The target is a NarL/FixJ family DNA-binding response regulator from Micromonosporaceae.

Target sequence: MPGLTIAIVDGHAVFRTAVAAYLESKGIEVAVNVATGDELLAGMRAHPVDIAVVDVRLTPDSDEGGIELARTVKREFPEAAILILSAYTATDQAIRLISDFEQSIGYLRKDEVDVDDLGVQLTRLVAGQQVLGRSFVDRLLRPTIRESALTSLTRQEREVLRLIAQGYSNAGIGGALSLAERTVEDHVRRIFTKLNITSEGAAPTNKRVLAVLTWLRENSPD

Starting minibinder sequence: MSEKEIKEELAMEILEIFAQEYIEAKKELKKAEKEFKKLAKEGDLKKGLEVAFKAIDIVDIKRKNVSDLMAKFPILHERFEEILEANQ

Here is the predicted structure of the unmutated complex.
């Protein structure tokens, strides 16, 4: 662990400061600590590093700009290892990146990082190994199965959700399905629970809107 | 109203919720920055890093919810910018 030199790119200053402080306390030098991809590339040209730690979201407007940056870093600095950190489970782009570069590349969700093991994981990357979090490995080894939140709903609950998505009120759903309005309310409550929809004390309308969003995500052809 | 117009109106309502959740997550991140600085002064850099990771994950997740919605309904982009400007 001592003697490693790293570069960090992340749009969040608190992250860069916290990671740098922690890694330096473990004897790891942070030679490049920047907010943007252009700054990372310039910094790595000026200060060769062993590892680039790259966040997937570099700006609020780009969900995966860090994946593209990591690809550029690997091409321009082939001796550098890359650790990708993300709030998200790996996307198809991330899987393709890892598959294209078989050595000295890693992908961890930030909530999978065991801070006590971070130095060991960085050492493994420099040694030519891949460092892949459990969620990445699970996704890579299984077919892409998008577990639909809708599979937990009964047939009648799915029909109620469909009518919510079409803009029906509880009373309208009751009329359409020949159900008492109280019965419809019970179905709607169970749908919210099963879809893991929470409200910060917002009106029932907010919960309906979030249920519709879940349905649209699962059933949209686009 | 057409089915498309109904979906766009619902998407606009969802955008308001997701945008507010993103704005709140950014406020919580500022609180996490203060907590990190306090922990760092106390020498507890591990706990400070864990606090930072958690807060940043929430911000990034909430921002992705907005991005996913706007990818589906491009008409929402202008409204999202208005919401952000109104909360400056």
């Amino acid at each position: 662990m001592p003697g490693l030199t790293i570069a960090i790119v992340d749009g969040h200053a608190v992250f860069r400061t916290a990671v740098a402080a922690y890694l330096e306390s473990k004897g790891i030098e942070v030679a490049v600590n920047v907010a943007t991809g252009d700054e990372l590339l310039a910094g790595m040209r000026a200060h060769p590093v062993d590892i680039a730690v790259v966040d997937v979201r570099l700006t609020p407007d780009s969900d995966e700009g860090g994946i593209e940056l990591a690809r550029t870093v690997k091409r321009e600095f082939p001796e550098a290892a890359i650790l990708i950190l993300s709030a998200y489970t790996a996307t198809d782009q991330a899987i393709r990146l890892i598959s294209d570069f078989e050595q000295s590349i890693g992908y961890l969700r930030k909530d999978e990082v065991d801070v006590d093991d971070l130095g060991v994981q960085l050492t493994r990357l420099v040694a030519g190994q891949q460092v892949l979090g459990r969620s990445f490995v699970d996704r890579l080894l299984r077919p892409t199965i998008r577990e639909s939140a809708l599979t937990s709903l009964t047939r009648q609950e799915r029909e109620v959700l469909r009518l919510i998505a079409q803009g029906y009120s509880n009373a309208g759903i009751g009329g359409a399905l020949s159900l008492a309005e109280r019965t419809v309310e019970d179905h709607v409550r169970r749908i919210f629970t099963k879809l893991n929809i929470t409200s910060e004390g917002a009106a029932p309308t907010n919960k309906r809107v979030l249920a519709v969003l879940t349905w649209l995500r699962e059933n949209s052809p686009d | 109203m057409s089915e498309k117009e109904i979906k766009e109106e619902l998407a606009m309502e969802i955008l308001e919720i997701f945008a507010q959740e993103y704005i709140e997550a950014k406020k919580e991140l500022k609180k996490a920055e203060k907590e990190f600085k306090k922990l760092a002064k106390e020498g507890d850099l591990k706990k400070g890093l864990e606090v930072a990771f958690k807060a940043i994950d929430i911000v990034d997740i909430k921002r992705k919810n907005v991005s996913d919605l706007m990818a589906k309904f491009p008409i929402l982009h202008e409204r999202f910018e208005e919401i952000l400007e109104a909360n400056q």

All structures, gains, losses and ties described here are computed, not measured.

Trial 1 makes E50D and R63E in the starting binder, and the pair is predicted to weaken binding. Binder E50 only grazes target V115, whereas binder R63 forms a salt bridge with target D61 and a hydrogen bond to the backbone of target P60. A glutamate could repel D61, but the variant has no reliable modelled pose, and either mutation could be responsible.

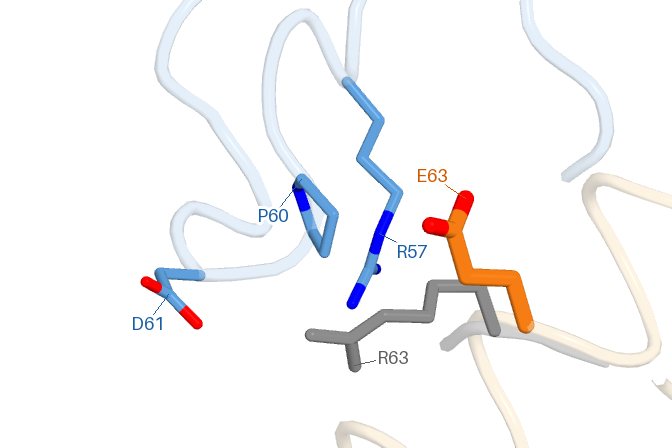
R63E is shown with the old side chain in gray, the new one in orange, and target R57, P60 and D61 in blue. Dashes in these pictures mark polar contacts in a single prediction; the description keeps to bonds found in a majority of the models.

Trial 2 tries K64E on the starting design, and predicted affinity decreases. The lysine, on the binder's second helix, rests against target Y88. Glutamate reverses the charge and offers a shorter hydrocarbon stretch to that ring, but the mutant complex is too uncertain to show what happens.

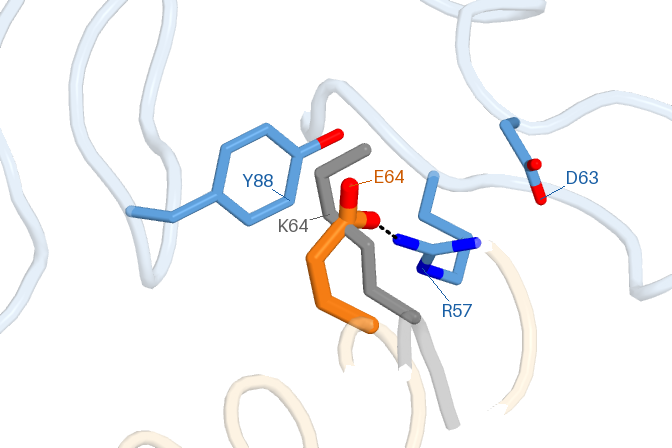
K64E is shown with target R57, D63 and Y88.

In trial 3, F18Y is predicted to be harmless, with no gain either. Binder F18, on the first helix, lies against target L213, while the more polar tyrosine finds no lasting partner. That contact seems dispensable here, and the starting design remains the running best.

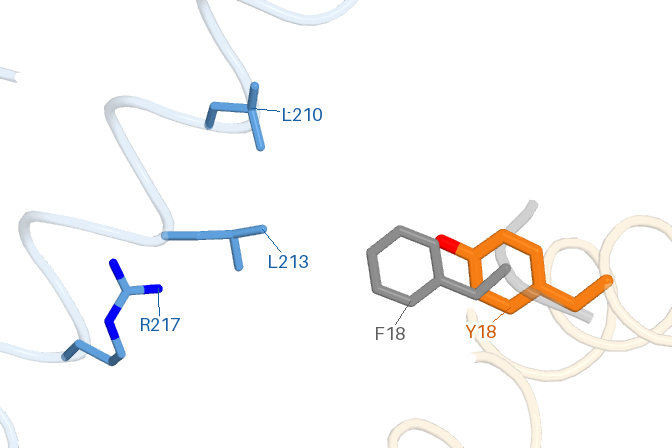
F18Y appears alongside target L210, L213 and R217.

Trial 4 combines E13F with K72R and comes out behind in the prediction. In the starting binder, E13 has no consistent target contact and K72 hydrogen-bonds to target S220. The variant adds an aromatic ring and keeps the positive charge at 72, but it cannot be placed confidently, so the cause stays open.

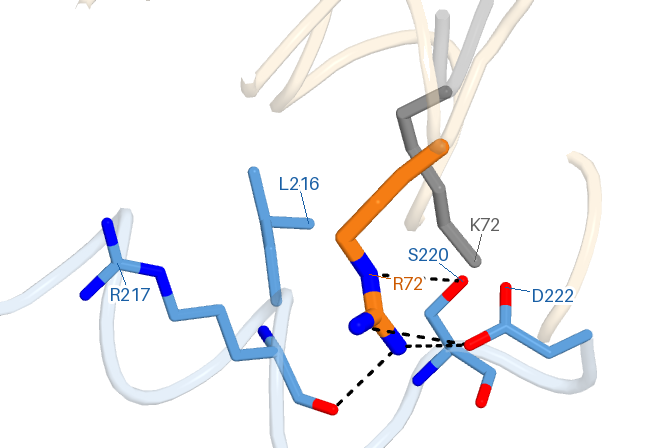
K72R is shown near target L216, R217, S220 and D222.

For trial 5, E50S, the predicted effect is negative. Binder E50 merely brushes target V115, and the mutant gives no dependable pose, so the contacts do not explain the loss. One possibility is that serine, like the aspartate in trial 1, supports the second helix less well than glutamate.

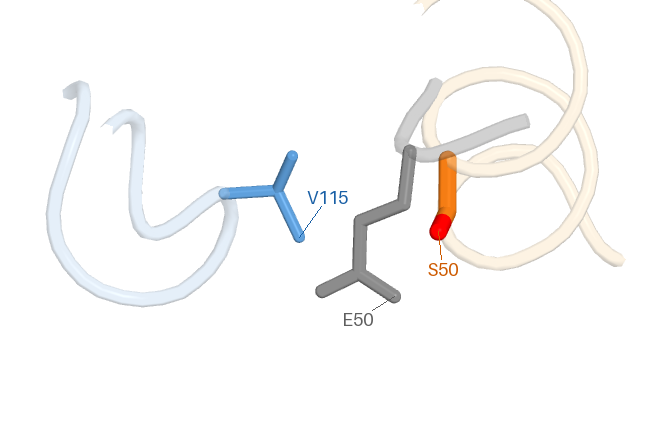
E50S is shown beside target V115.

Trial 6 introduces K72D, which is predicted to strengthen binding. The hydrogen bond to target S220 disappears, and the aspartate has no regular partner. The new contacts are on the binder's first helix: E3 and I6 settle against target W215, and binder K7 hydrogen-bonds to its backbone. The benefit may therefore be indirect, through a different seating against the target's C-terminal region. K72D is carried forward in the running best.

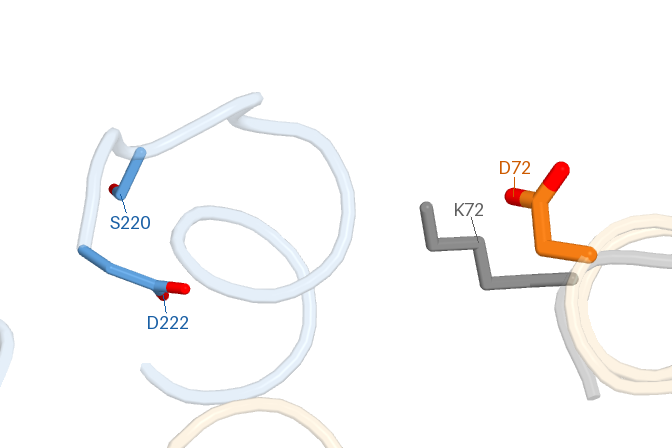
K72D is shown with target S220 and D222.

Trial 7 adds K7V, and predicted affinity decreases. Binder K7 lies along target W215 and L216 and hydrogen-bonds to the W215 backbone. The short valine side chain cannot donate that bond and reaches only L216. Binder E3, I6 and L10 also lose W215, suggesting that the lysine helps anchor this end of the helix. A new salt bridge from binder D72 to target R217 apparently does not compensate.

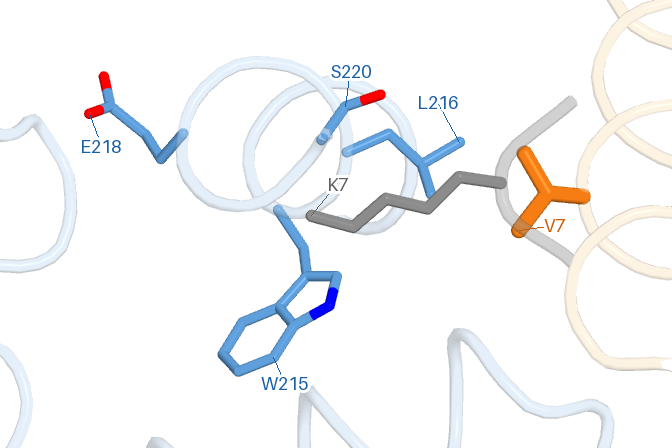
K7V appears with target W215, L216, E218 and S220.

In trial 8, L69F is predicted to be harmful. Binder L69 is in marginal contact with target L213 and L216, and the larger ring packs more fully against L213. However, binder I6 and L10 leave target W215, and binder E13 loses a salt bridge to target R208. Extra bulk may improve one contact while displacing the neighboring helix.

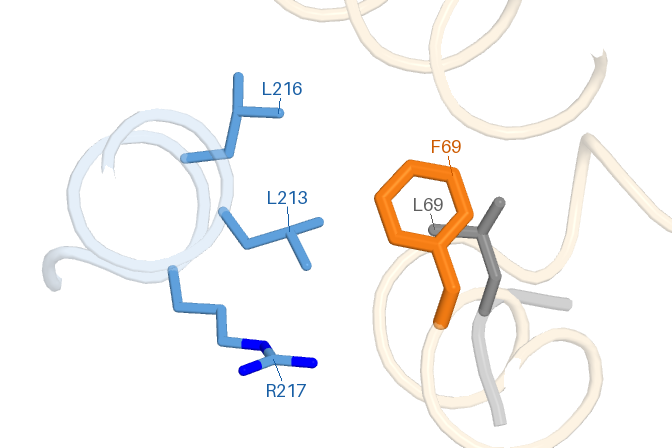
L69F is shown with target L213, L216 and R217.

Trial 9 pairs E3D with F36A, and predicted affinity is essentially unchanged. Binder position 3 still meets target W215. Binder F36 covers target V14, T17 and A18, whereas alanine hardly reaches V14. The contacts do not make clear why removing so much nonpolar surface is tolerated, and neither mutation is kept.

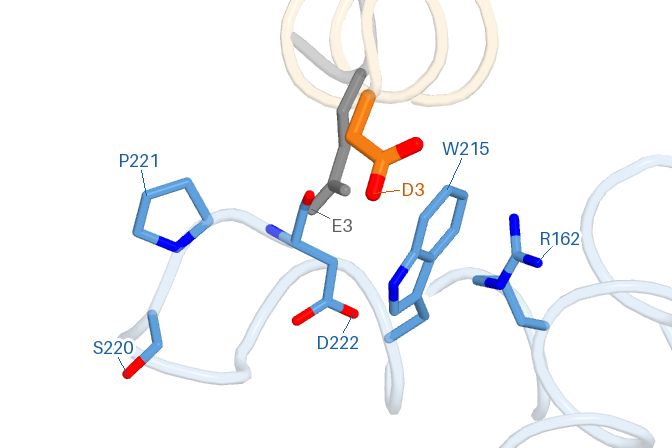
E3D is shown with target R162, W215, S220, P221 and D222.

Trial 10, K46M, comes out far behind the running best in the prediction. Binder K46 lies against target Y22 and V115 and forms a salt bridge with target D116. Methionine offers similar reach without the charge, so the lost ion pair is a likely cause, although there is no trustworthy mutant pose to confirm it.

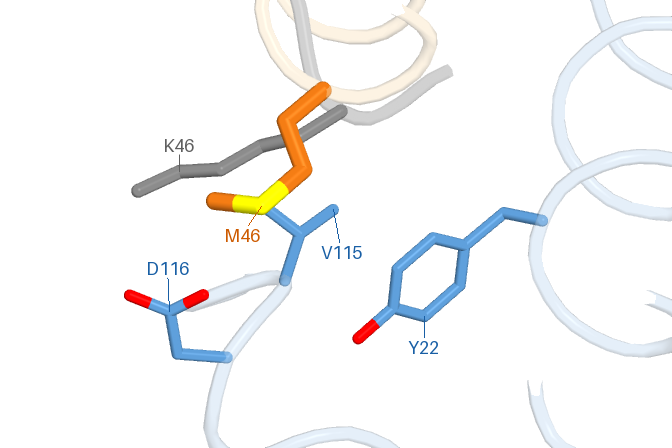
K46M is shown beside target Y22, V115 and D116.

Trial 11 makes K64E with K72D now present, and it is predicted to weaken binding greatly. The glutamate retains the contact with target Y88 and even forms a salt bridge with target R57. Elsewhere, binder I6 and L10 lose target W215, and the bridge between binder E13 and target R208 breaks. Those losses may outweigh the new contacts, so an attractive local ion pair is a poor guide to the whole interface.

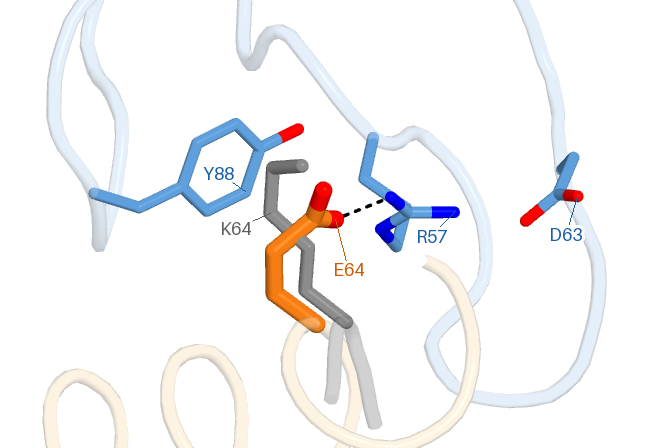
K64E appears with target R57, D63 and Y88.

With F36Y in trial 12, predicted affinity increases. Tyrosine covers the same target residues as phenylalanine, V14, T17 and A18, with no evident hydrogen bond from its hydroxyl. Further away, binder L10 gains target L216, binder I14 gains target L213 and binder D72 pairs with target R217, while some packing on target W215 and V212 is lost. The local contacts leave the gain unexplained, though this shift may contribute. The running best now carries F36Y and K72D.

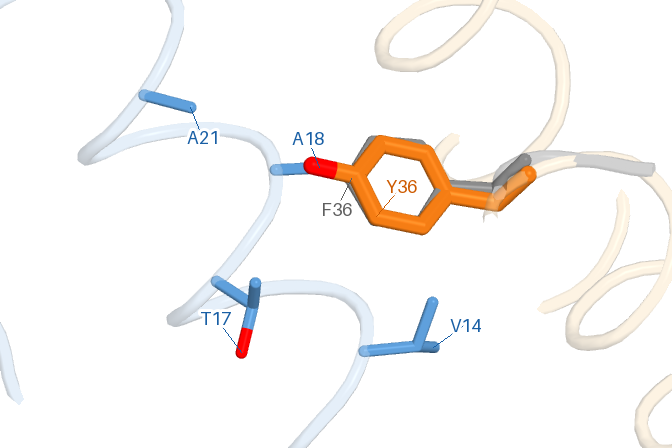
F36Y is shown with target V14, T17, A18 and A21.

Trial 13 tests D57A, and the predicted effect is neutral. Binder D57 touches target A87 and hydrogen-bonds to the backbone of target D111, but also sits near that residue's negative charge. Alanine removes both the bond and the repulsion, which may cancel, and only skims target A87 and A202. It is not retained.

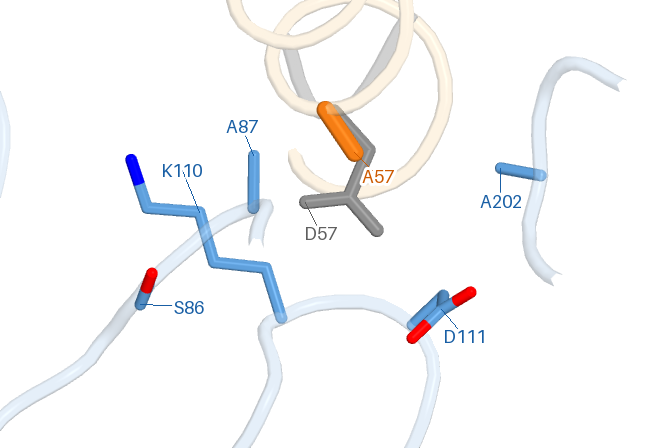
D57A is shown among target S86, A87, K110, D111 and A202.

In trial 14, R63A comes out level in the prediction. The binder gives up its salt bridge to target D61 and its hydrogen bond to target P60, but also removes a positive charge from beside target R57. These effects may offset each other, and renewed contact between binder E3 and I6 and target W215 could help. The running best keeps its arginine.

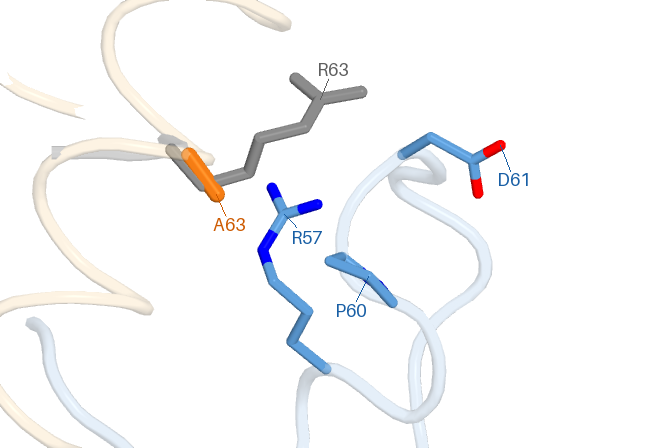
R63A appears beside target R57, P60 and D61.

Trial 15 brings in I56T and D57M, which together are predicted to be helpful. Binder I56 contacts target H12, V14 and F15, while the smaller threonine keeps only H12. Nearby, binder A52 picks up target V14 and binder V59 picks up target H12. Methionine stretches across target A87, R109, K110 and D111 without the aspartate's repulsion, and binder D60 gains a backbone hydrogen bond with target Y88.

Since D57A is neutral, removing the charge seems insufficient, and the added packing is a plausible contributor. Neither I56T nor D57M is tested alone, though, so the credit belongs to the pair. Both join the running best.

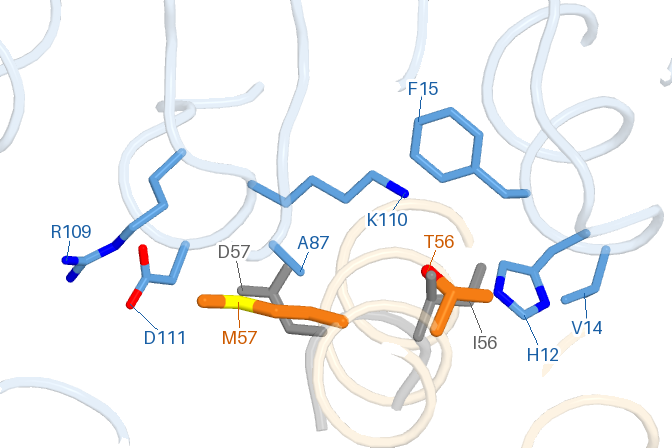
D57M and I56T are shown with target H12, V14, F15, A87, R109, K110 and D111.

Trial 16, I14V, leaves predicted affinity about where it is. Binder I14 spans the hydrophobic target residues V209, V212 and L213, while valine, a carbon shorter, holds only V212. A smaller nonpolar side chain appears adequate, but it brings no advantage and isoleucine stays.

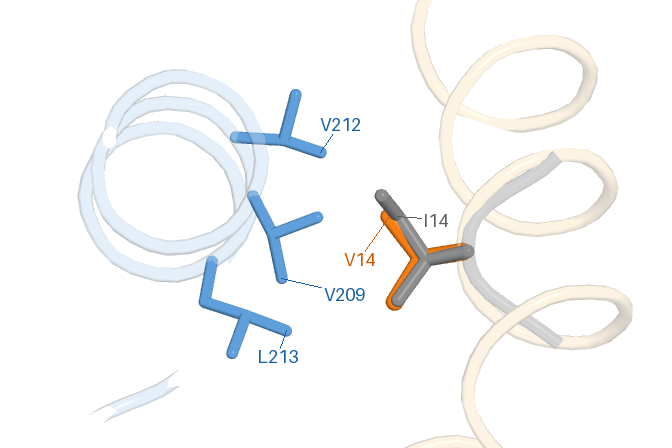
I14V is shown with target V209, V212 and L213.

Trial 17 combines I61P and K64E, and the predicted effect is negative. Binder I61 lightly touches target A87 and Y88. The proline packs against A87, and binder E64 keeps the contact with Y88. However, binder V59 loses target H12, and binder R63 loses its bridge to target D61. Proline lacks the backbone NH that a helix needs and may distort this stretch, but K64E is already predicted to be harmful alone, so the blame cannot be assigned.

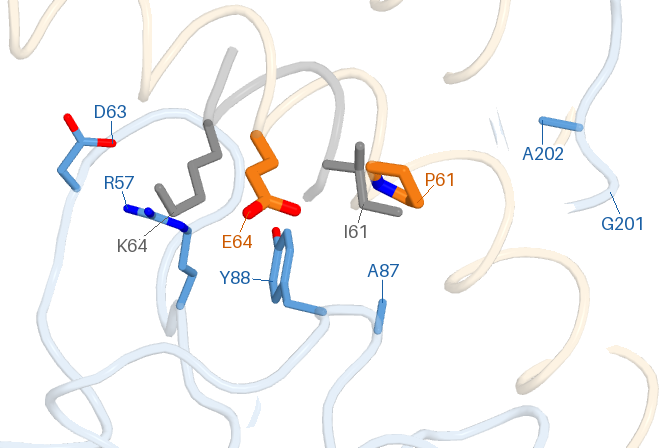
K64E and I61P appear with target residues including R57, D63, A87 and Y88.

In trial 18, F53I with K64E is predicted to leave binding about the same. Binder F53 contacts target F15, K110, V113 and V115, and isoleucine keeps F15 and K110. Binder E64 stays on target Y88 and forms a salt bridge with target R57, as in trial 11, so that bridge cannot explain the different result. Either F53I or the mutations accumulated since then may make glutamate tolerable. The pair is not carried forward.

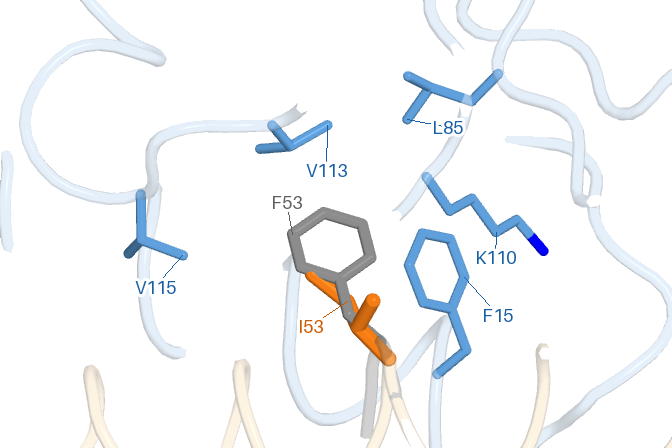
F53I is shown with target F15, L85, K110, V113 and V115.

The best design overall comes from trial 15 and carries F36Y, I56T, D57M and K72D. It comes out far ahead of the start in the prediction, with a confidently modelled interface.

Final sequence: MSEKEIKEELAMEILEIFAQEYIEAKKELKKAEKEYKKLAKEGDLKKGLEVAFKATMIVDIKRKNVSDLMADFPILHERFEEILEANQ

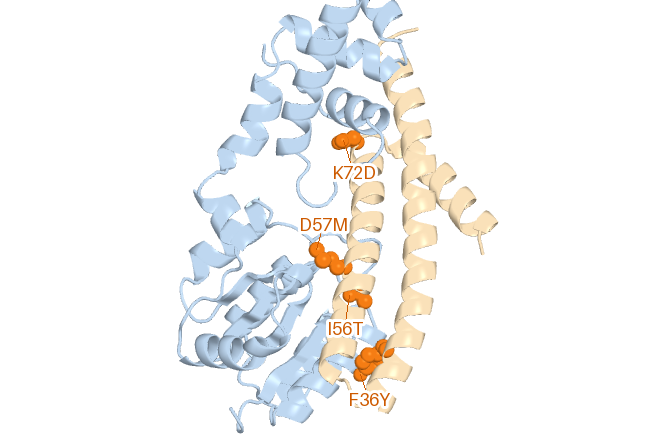
The whole final complex is shown with the target in pale blue, the binder in pale orange, and side chains that differ from the start as orange spheres.

Against this target, the predictions favor a binder with lysine at 46 to pair with target D116, and lysine at 7 to reach the backbone of target W215. They prefer tyrosine at binder position 36, over target V14, T17 and A18, and aspartate over lysine at binder position 72. Threonine at 56 and methionine at 57 are favored together, facing target H12 and the surface around target A87 and K110. Nonpolar binder residues I14, L45, L49 and F53 cover hydrophobic patches, although 45 and 49 are never varied, and smaller side chains are tolerated at 14 and, alongside K64E, at 53.

The predictions argue against removing the binder's charge at 46, shortening 7 to valine, enlarging 69 to phenylalanine or replacing E50 with serine. Proline at 61 is suspect, though never tested alone. Lysine is the safer choice at binder position 64, where glutamate never comes out ahead, even when it gains a salt bridge.